Designing a minibinder against a bacterial UBC core domain protein

The target is a bacterial protein containing a UBC core domain, and the sequence used here may be only one domain of it. Its binding site combines helical surface, both hydrophobic and polar, with neighbouring loops that carry charges of either sign.

Target sequence: MEAIEELRQTFSDGTVTFDSDGAGGAWVTINAVDLGPVYEQETSWIAFQITFPYPEADVYPLFVRPDLRRKDGAAHRDGFQSVTWGPHGVPGTQLSRRSNRLDPAIDTAATKVLKVLKWLNEQ

Starting minibinder, 63 residues: SLRDLNPAQKAKKAKETAELVIDALALYLWVVKNKGSPLGKRAALKWLIEVLERAIREFKELA

Computed backbone of the complex, before any changes:
């Protein structure tokens, strides 16, 4: 609840939806985030699981559109994988960006998504 | 407790704490430059403030 509200405030230009993961957590989707200038696509949805141990558990991995392509035509760098994800087997690109120094007292899903977007922008 | 660490452990922890402060500053500056949303800027600033407060407490224990 608190994590979802912060996500909605942080990403107010998009719609944040979520569904139970059947285990005390949720699958969360932000319907539109900007990808920055590296990629041919301007925007994507971004999805991730907030598991029941959150905030003690990292928000990791995250997923974006399956057709993500660099403008320069190069292969994606380390940390990208084509997958099917989630409870419904949706195609996506997995973003394997774990938090090296998770601090449950201050780190949130919203700050994690911002960090991942910054990382995408710096590819 | 950080006070109980040996000198090598304290140096490593101080470096890690400094790196976190750098990361939080970098995130905030990136959001200001690129995000454009006042609410995104606020979230990044709030996180930066919390990191700084934590870092001050940790540095005091390590000093």
């Amino acid at each position: 609840m608190e994590a979802i509200e912060e996500l909605r405030q942080t990403f107010s230009d998009g719609t944040v939806t979520f569904d139970s993961d059947g285990a005390g957590g949720a699958w969360v989707t932000i319907n539109a985030v900007d990808l920055g200038p590296v990629y041919e696509q301007e925007t994507s949805w971004i999805a991730f699981q907030i598991t029941f141990p959150y905030p003690e558990a990292d928000v990791y991995p995250l997923f974006v559109r399956p057709d993500l392509r660099r403008k320069d035509g190069a292969a994606h760098r380390d940390g990208f994988q084509s997958v099917t994800w989630g409870p419904h087997g949706v195609p996506g690109t997995q973003l394997s960006r774990r938090s090296n120094r998770l601090d449950p007292a201050i780190d949130t899903a919203a700050t994690k998504v911002l960090k991942v977007l910054k990382w995408l922008n710096e590819q | 407790s950080l006070r109980d660490l040996n000198p090598a452990q304290k140096a490593k922890k101080a470096k890690e704490t400094a790196e976190l402060v750098i990361d939080a500053l970098a995130l905030y500056l990136w959001v200001v430059k690129n995000k454009g949303s006042p609410l995104g800027k606020r979230a990044a600033l709030k996180w930066l403030i919390e990191v700084l407060e934590r870092a001050i407490r940790e540095f005091k224990e390590l000093a």

Every structure and outcome here reflects a computed view of the interface, not a measurement.

The binder presents two helices. On the first, Glu16 and Glu19 engage target Arg101, Leu27 lies against target Leu114, Lys115 and Lys118, and Trp30 covers target Leu117, Lys118 and Asn121. On the second, Leu39 and Ala43 meet target Gln9 and Thr10, while Trp47, Glu50 and Arg54 face the target between Asp103 and Lys115.

With R54Y, the interface is predicted to become weaker than in the starting design. Binder Arg54 forms a salt bridge with target Asp103, which a neutral tyrosine cannot do. The variant has no reliably modelled placement, so blaming the lost charge is an inference.

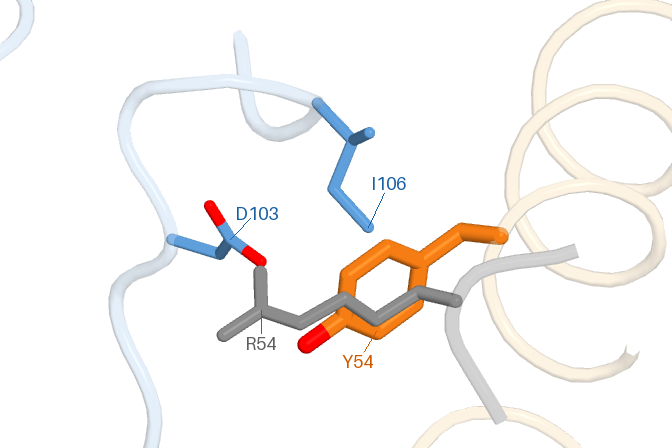
R54Y beside target Asp103 and Ile106, with the old side chain gray, the new one orange and target residues blue. The close-ups each come from a single predicted structure, whose polar contacts are dashed; the discussion ignores those that don't recur across predictions.

If L27Y is tested, it should come out far behind the starting design. Binder Leu27 nestles among target Leu114, Lys115 and Lys118, where the lysines offer long hydrocarbon stems. With tyrosine no convincing complex emerges, perhaps because the ring is too bulky.

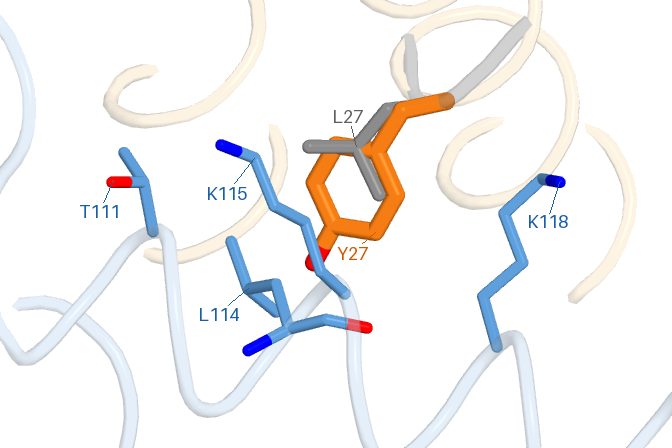
L27Y laid onto the earlier design's pose, with target Thr111, Leu114, Lys115 and Lys118.

For V31P with W47T, computed binding shows a large loss. Binder Val31 only grazes target Leu114, but Trp47 hydrogen-bonds to target Asp107 and rests against Thr111 and Lys115. The variant's placement is uncertain. Proline may distort the first helix, and threonine has little of tryptophan's reach, so either could be responsible.

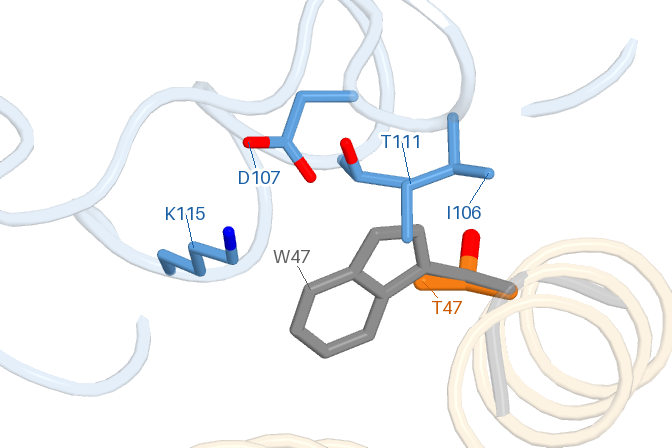
W47T laid onto the earlier design's pose, with target Ile106, Asp107, Thr111 and Lys115.

Introducing L27V is expected to loosen the starting design's grip. Valine is hydrophobic too, but shorter and less comfortable in a helix. It may fall short of target Leu114 and the lysines, although the modelled complex is too uncertain to show this.

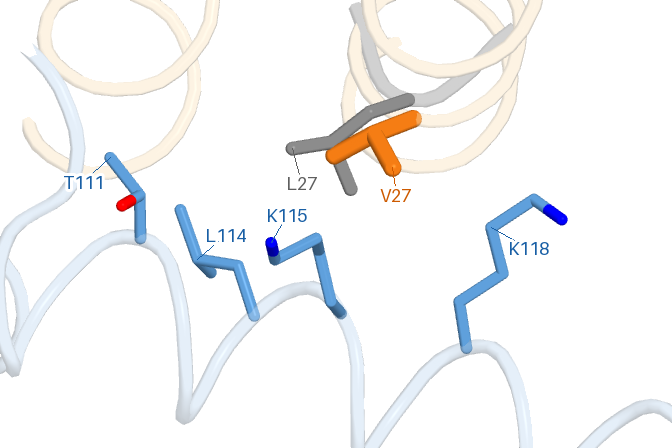
L27V near target Thr111, Leu114, Lys115 and Lys118.

Under E19R and L27F together, the predicted interface becomes far weaker. The first mutation replaces the binder's salt bridge to target Arg101 with a like charge, and the second puts a ring in the leucine's seat. Repulsion and crowding are both plausible, with no dependable structure to separate them.

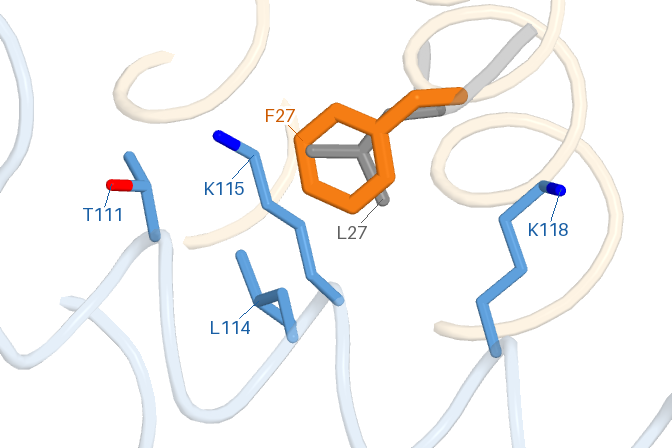
L27F near target Thr111, Leu114, Lys115 and Lys118.

A variant with V51F and R54N should come out behind the starting design. Binder Val51 only brushes target Ile106, and where the phenylalanine would go is unclear because the binder cannot be placed with confidence. Asparagine gives up the charge facing target Asp103, as tyrosine did, but its share of the loss is unknown.

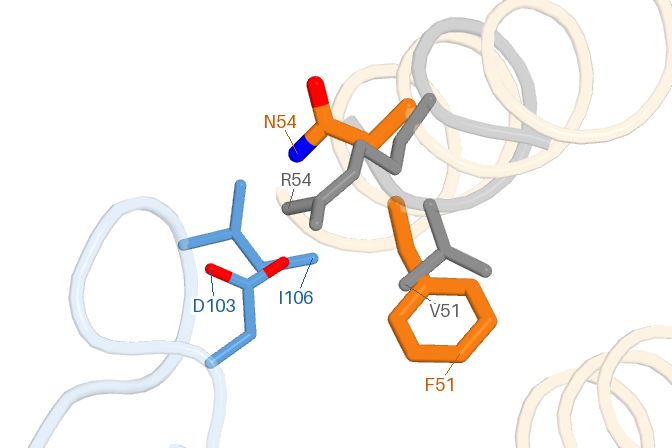
R54N and V51F laid onto the earlier design's pose, with target Asp103 and Ile106.

For L20D, the result is a large gain in predicted binding, and this becomes the best design so far. Leu20, on the binder's first helix, hardly reaches target Arg101, whereas aspartate forms a salt bridge with it. Binder Glu16 also settles against that arginine. A poorly used hydrophobic side chain has become a complementary charge, which probably explains the gain.

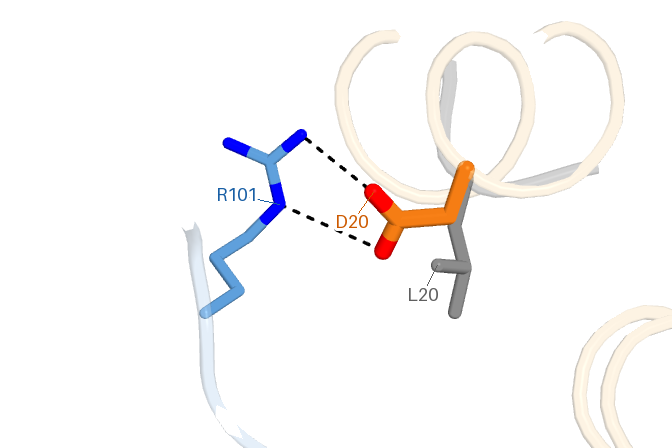
L20D beside target Arg101.

Adding R54K to the best design so far leaves its modelled grip about the same. Lysine lies against target Asp103 and makes the salt bridge just as arginine does, suggesting that either positive side chain serves. The binder keeps Arg54.

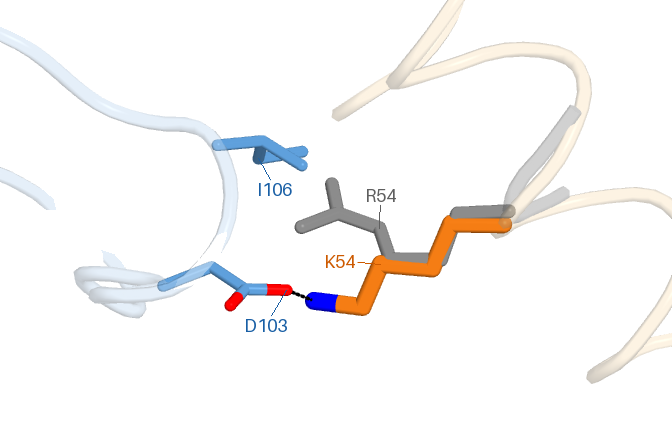
R54K beside target Asp103 and Ile106.

With W30Q and E50F, the interface is expected to become far weaker. Binder Trp30 spreads over target Leu117, Lys118 and Asn121 and hydrogen-bonds to the last, while binder Glu50 leans on target Ile106. Losing the broad indole ring is an appealing explanation, but the variant has no trustworthy placement and neither mutation is tested alone.

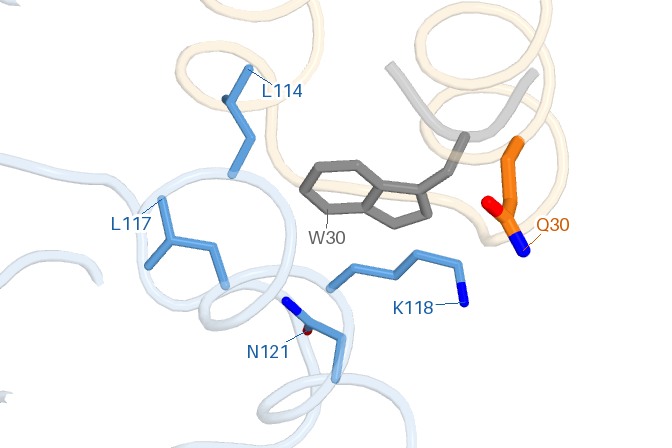
W30Q near target Leu114, Leu117, Lys118 and Asn121.

If R54P is tested, it should fall far behind the best design so far. The binder's arginine pairs with target Asp103, whereas proline keeps no consistent contact with the target. Besides removing the charge, it probably disturbs the second helix.

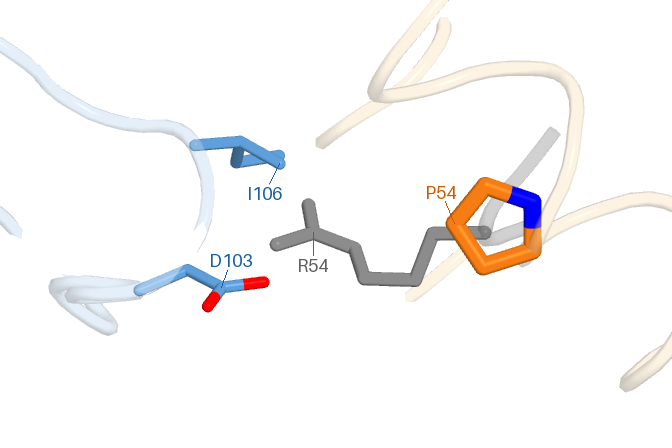
R54P near target Asp103 and Ile106.

For W47H with R54K, computed binding shows a gain, and both mutations are carried forward. Binder His47 stays against target Thr111 but lacks the tryptophan's hydrogen bond to Asp107 and, in this model, its contact with Lys115. Binder Lys54 keeps the bridge to target Asp103 and also reaches Ile106. Since R54K alone was neutral, the gain seems to need the histidine, though its contacts do not explain why.

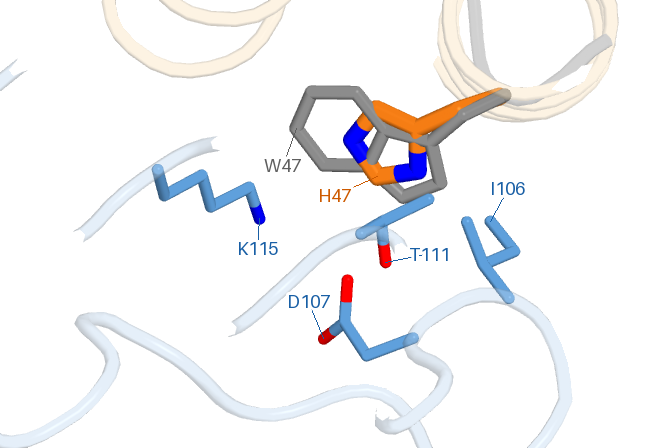
W47H among target Ile106, Asp107, Thr111 and Lys115.

Putting A44Y into this new best design is predicted to loosen its grip. Ala44, on the binder's second helix, just skims target Leu114, while tyrosine presses against both Thr111 and Leu114. The added contact does not pay, possibly because a large ring keeps the helix from seating well.

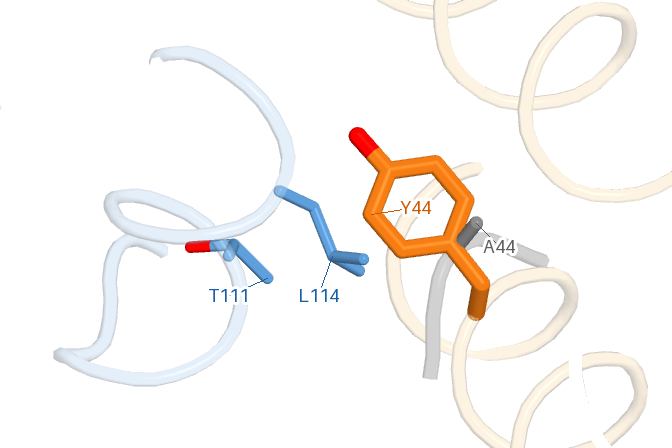
A44Y beside target Thr111 and Leu114.

Under L27A, the modelled interface becomes far weaker. Alanine loses target Leu114 and scarcely reaches Lys115 and Lys118. Binder Asp23 and Ala26 pick up contacts with those lysines, including a salt bridge from Asp23 to target Lys118, while binder Lys54 fits less closely against target Asp103. The rearrangement apparently cannot replace the leucine's hydrophobic fit.

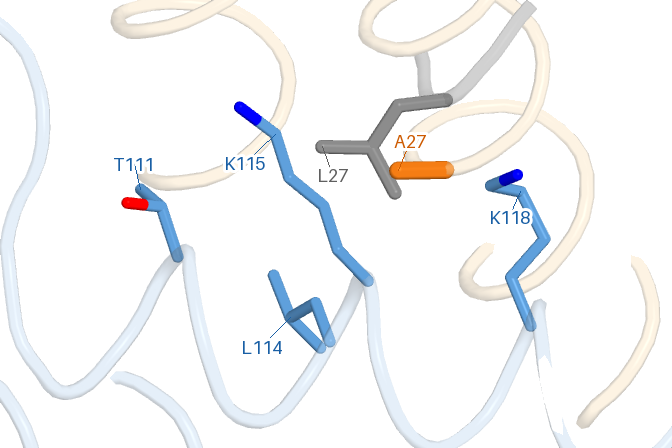
L27A near target Thr111, Leu114, Lys115 and Lys118.

The L39G variant should come out ahead, and it becomes the best design so far. Leu39, near the start of the binder's second helix, rests on target Gln9, while glycine only brushes Gln9 and Thr10. However, neighbouring binder Gly40 gains a backbone-to-backbone hydrogen bond with target Thr10. Removing the side chain probably lets the main chains approach.

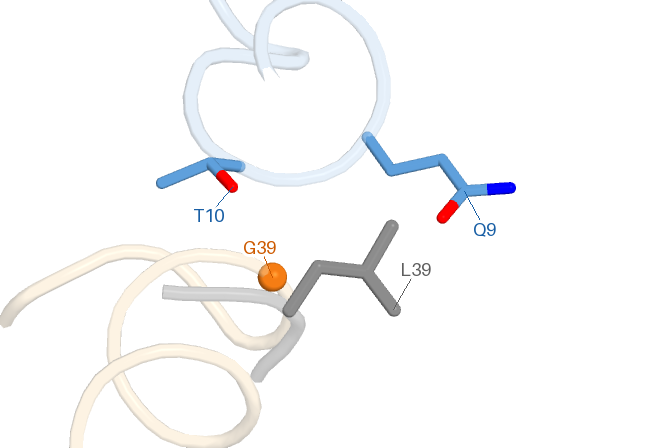
L39G beside target Gln9 and Thr10.

For H47Y, predicted binding is about level with the best design so far, and the histidine stays. Binder His47 by now touches target Thr111 and Lys115. Tyrosine keeps both, adds target Ile106 and hydrogen-bonds to Asp107 and Lys115. Why this richer network brings no gain is not apparent.

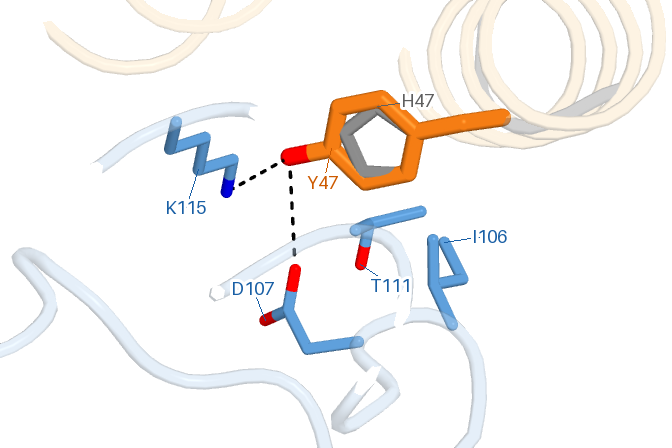
H47Y among target Ile106, Asp107, Thr111 and Lys115.

Introducing G40H leaves the expected grip essentially unchanged, so the glycine stays. Histidine still hydrogen-bonds to the backbone of target Thr10 and reaches Phe11 and Leu114, but Ser37, in the binder's loop, loses its own bond to that backbone. The changes may simply cancel.

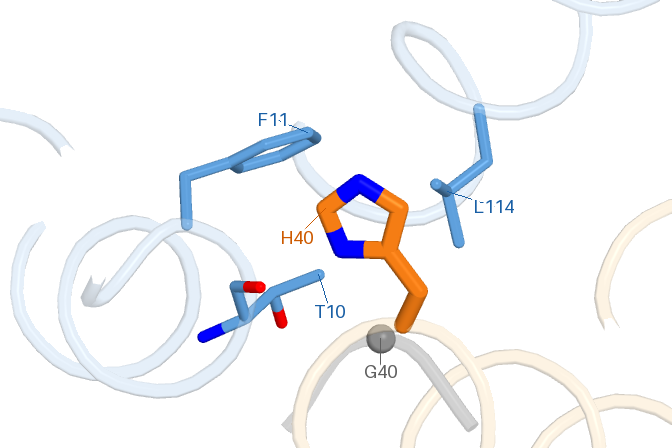
G40H near target Thr10, Phe11 and Leu114.

With E16P, the interface is predicted to become weaker. Proline lies against target Arg101 as the glutamate did, and binder Asp23 even gains a salt bridge to that arginine, so the contacts do not account for the loss. Strain in the first helix or the missing negative charge might.

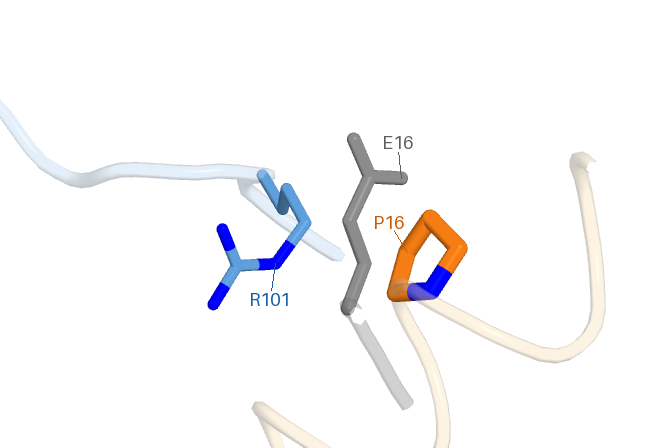
E16P beside target Arg101.

Tested together, A44F and H47K should come out far behind the best design so far. Binder Phe44 presses on target Thr111 and Leu114, and binder Val31 now meets Leu114 too. Binder Lys47 keeps target Thr111, leaves Lys115, forms a salt bridge with Glu6 and bonds to the backbone of Ile106. Meanwhile binder Ser37, Gly40 and Ala43 all lose their hold on target Thr10. This suggests a shifted binder, consistent with the poor showing of A44Y, though either mutation could contribute.

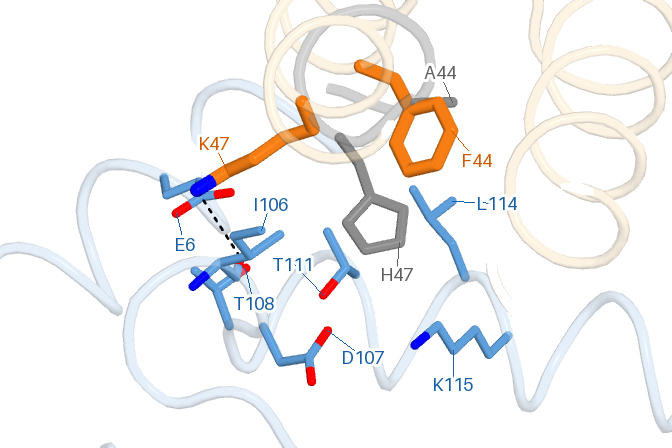
H47K and A44F with target residues including Glu6, Ile106, Thr111, Leu114 and Lys115.

The best design overall carries L20D, L39G, W47H and R54K. It is predicted to bind far better than the starting design, and its interface is modelled with confidence.

Final sequence: SLRDLNPAQKAKKAKETAEDVIDALALYLWVVKNKGSPGGKRAALKHLIEVLEKAIREFKELA

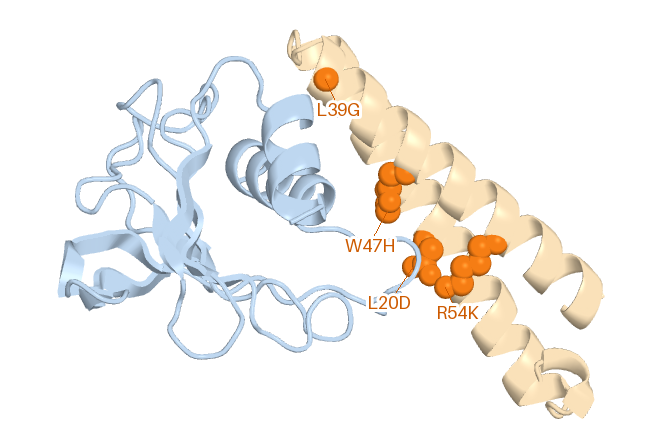
The final complex, with the target pale blue, the binder pale orange and side chains that differ from the start as orange spheres.

The predictions favor a binder whose first helix surrounds target Arg101 with acidic side chains at 16, 19 and 20, then lays Leu27 and Trp30 along the target helix from Leu114 to Asn121. Leucine appears to be the preferred size at 27, since variants with smaller or aromatic residues all fare worse. The evidence for binder Glu19 and Trp30 rests on their contacts and on paired mutations.

On the binder's second helix, the predictions favor glycine at 39 and a close approach to the backbone of target Thr10, a small residue at 44, histidine or tyrosine at 47 against target Thr111 and Lys115, and lysine or arginine at 54 facing target Asp103. They disfavor prolines within the helices and bulky rings at 44, and they do not reward extra contacts for their own sake.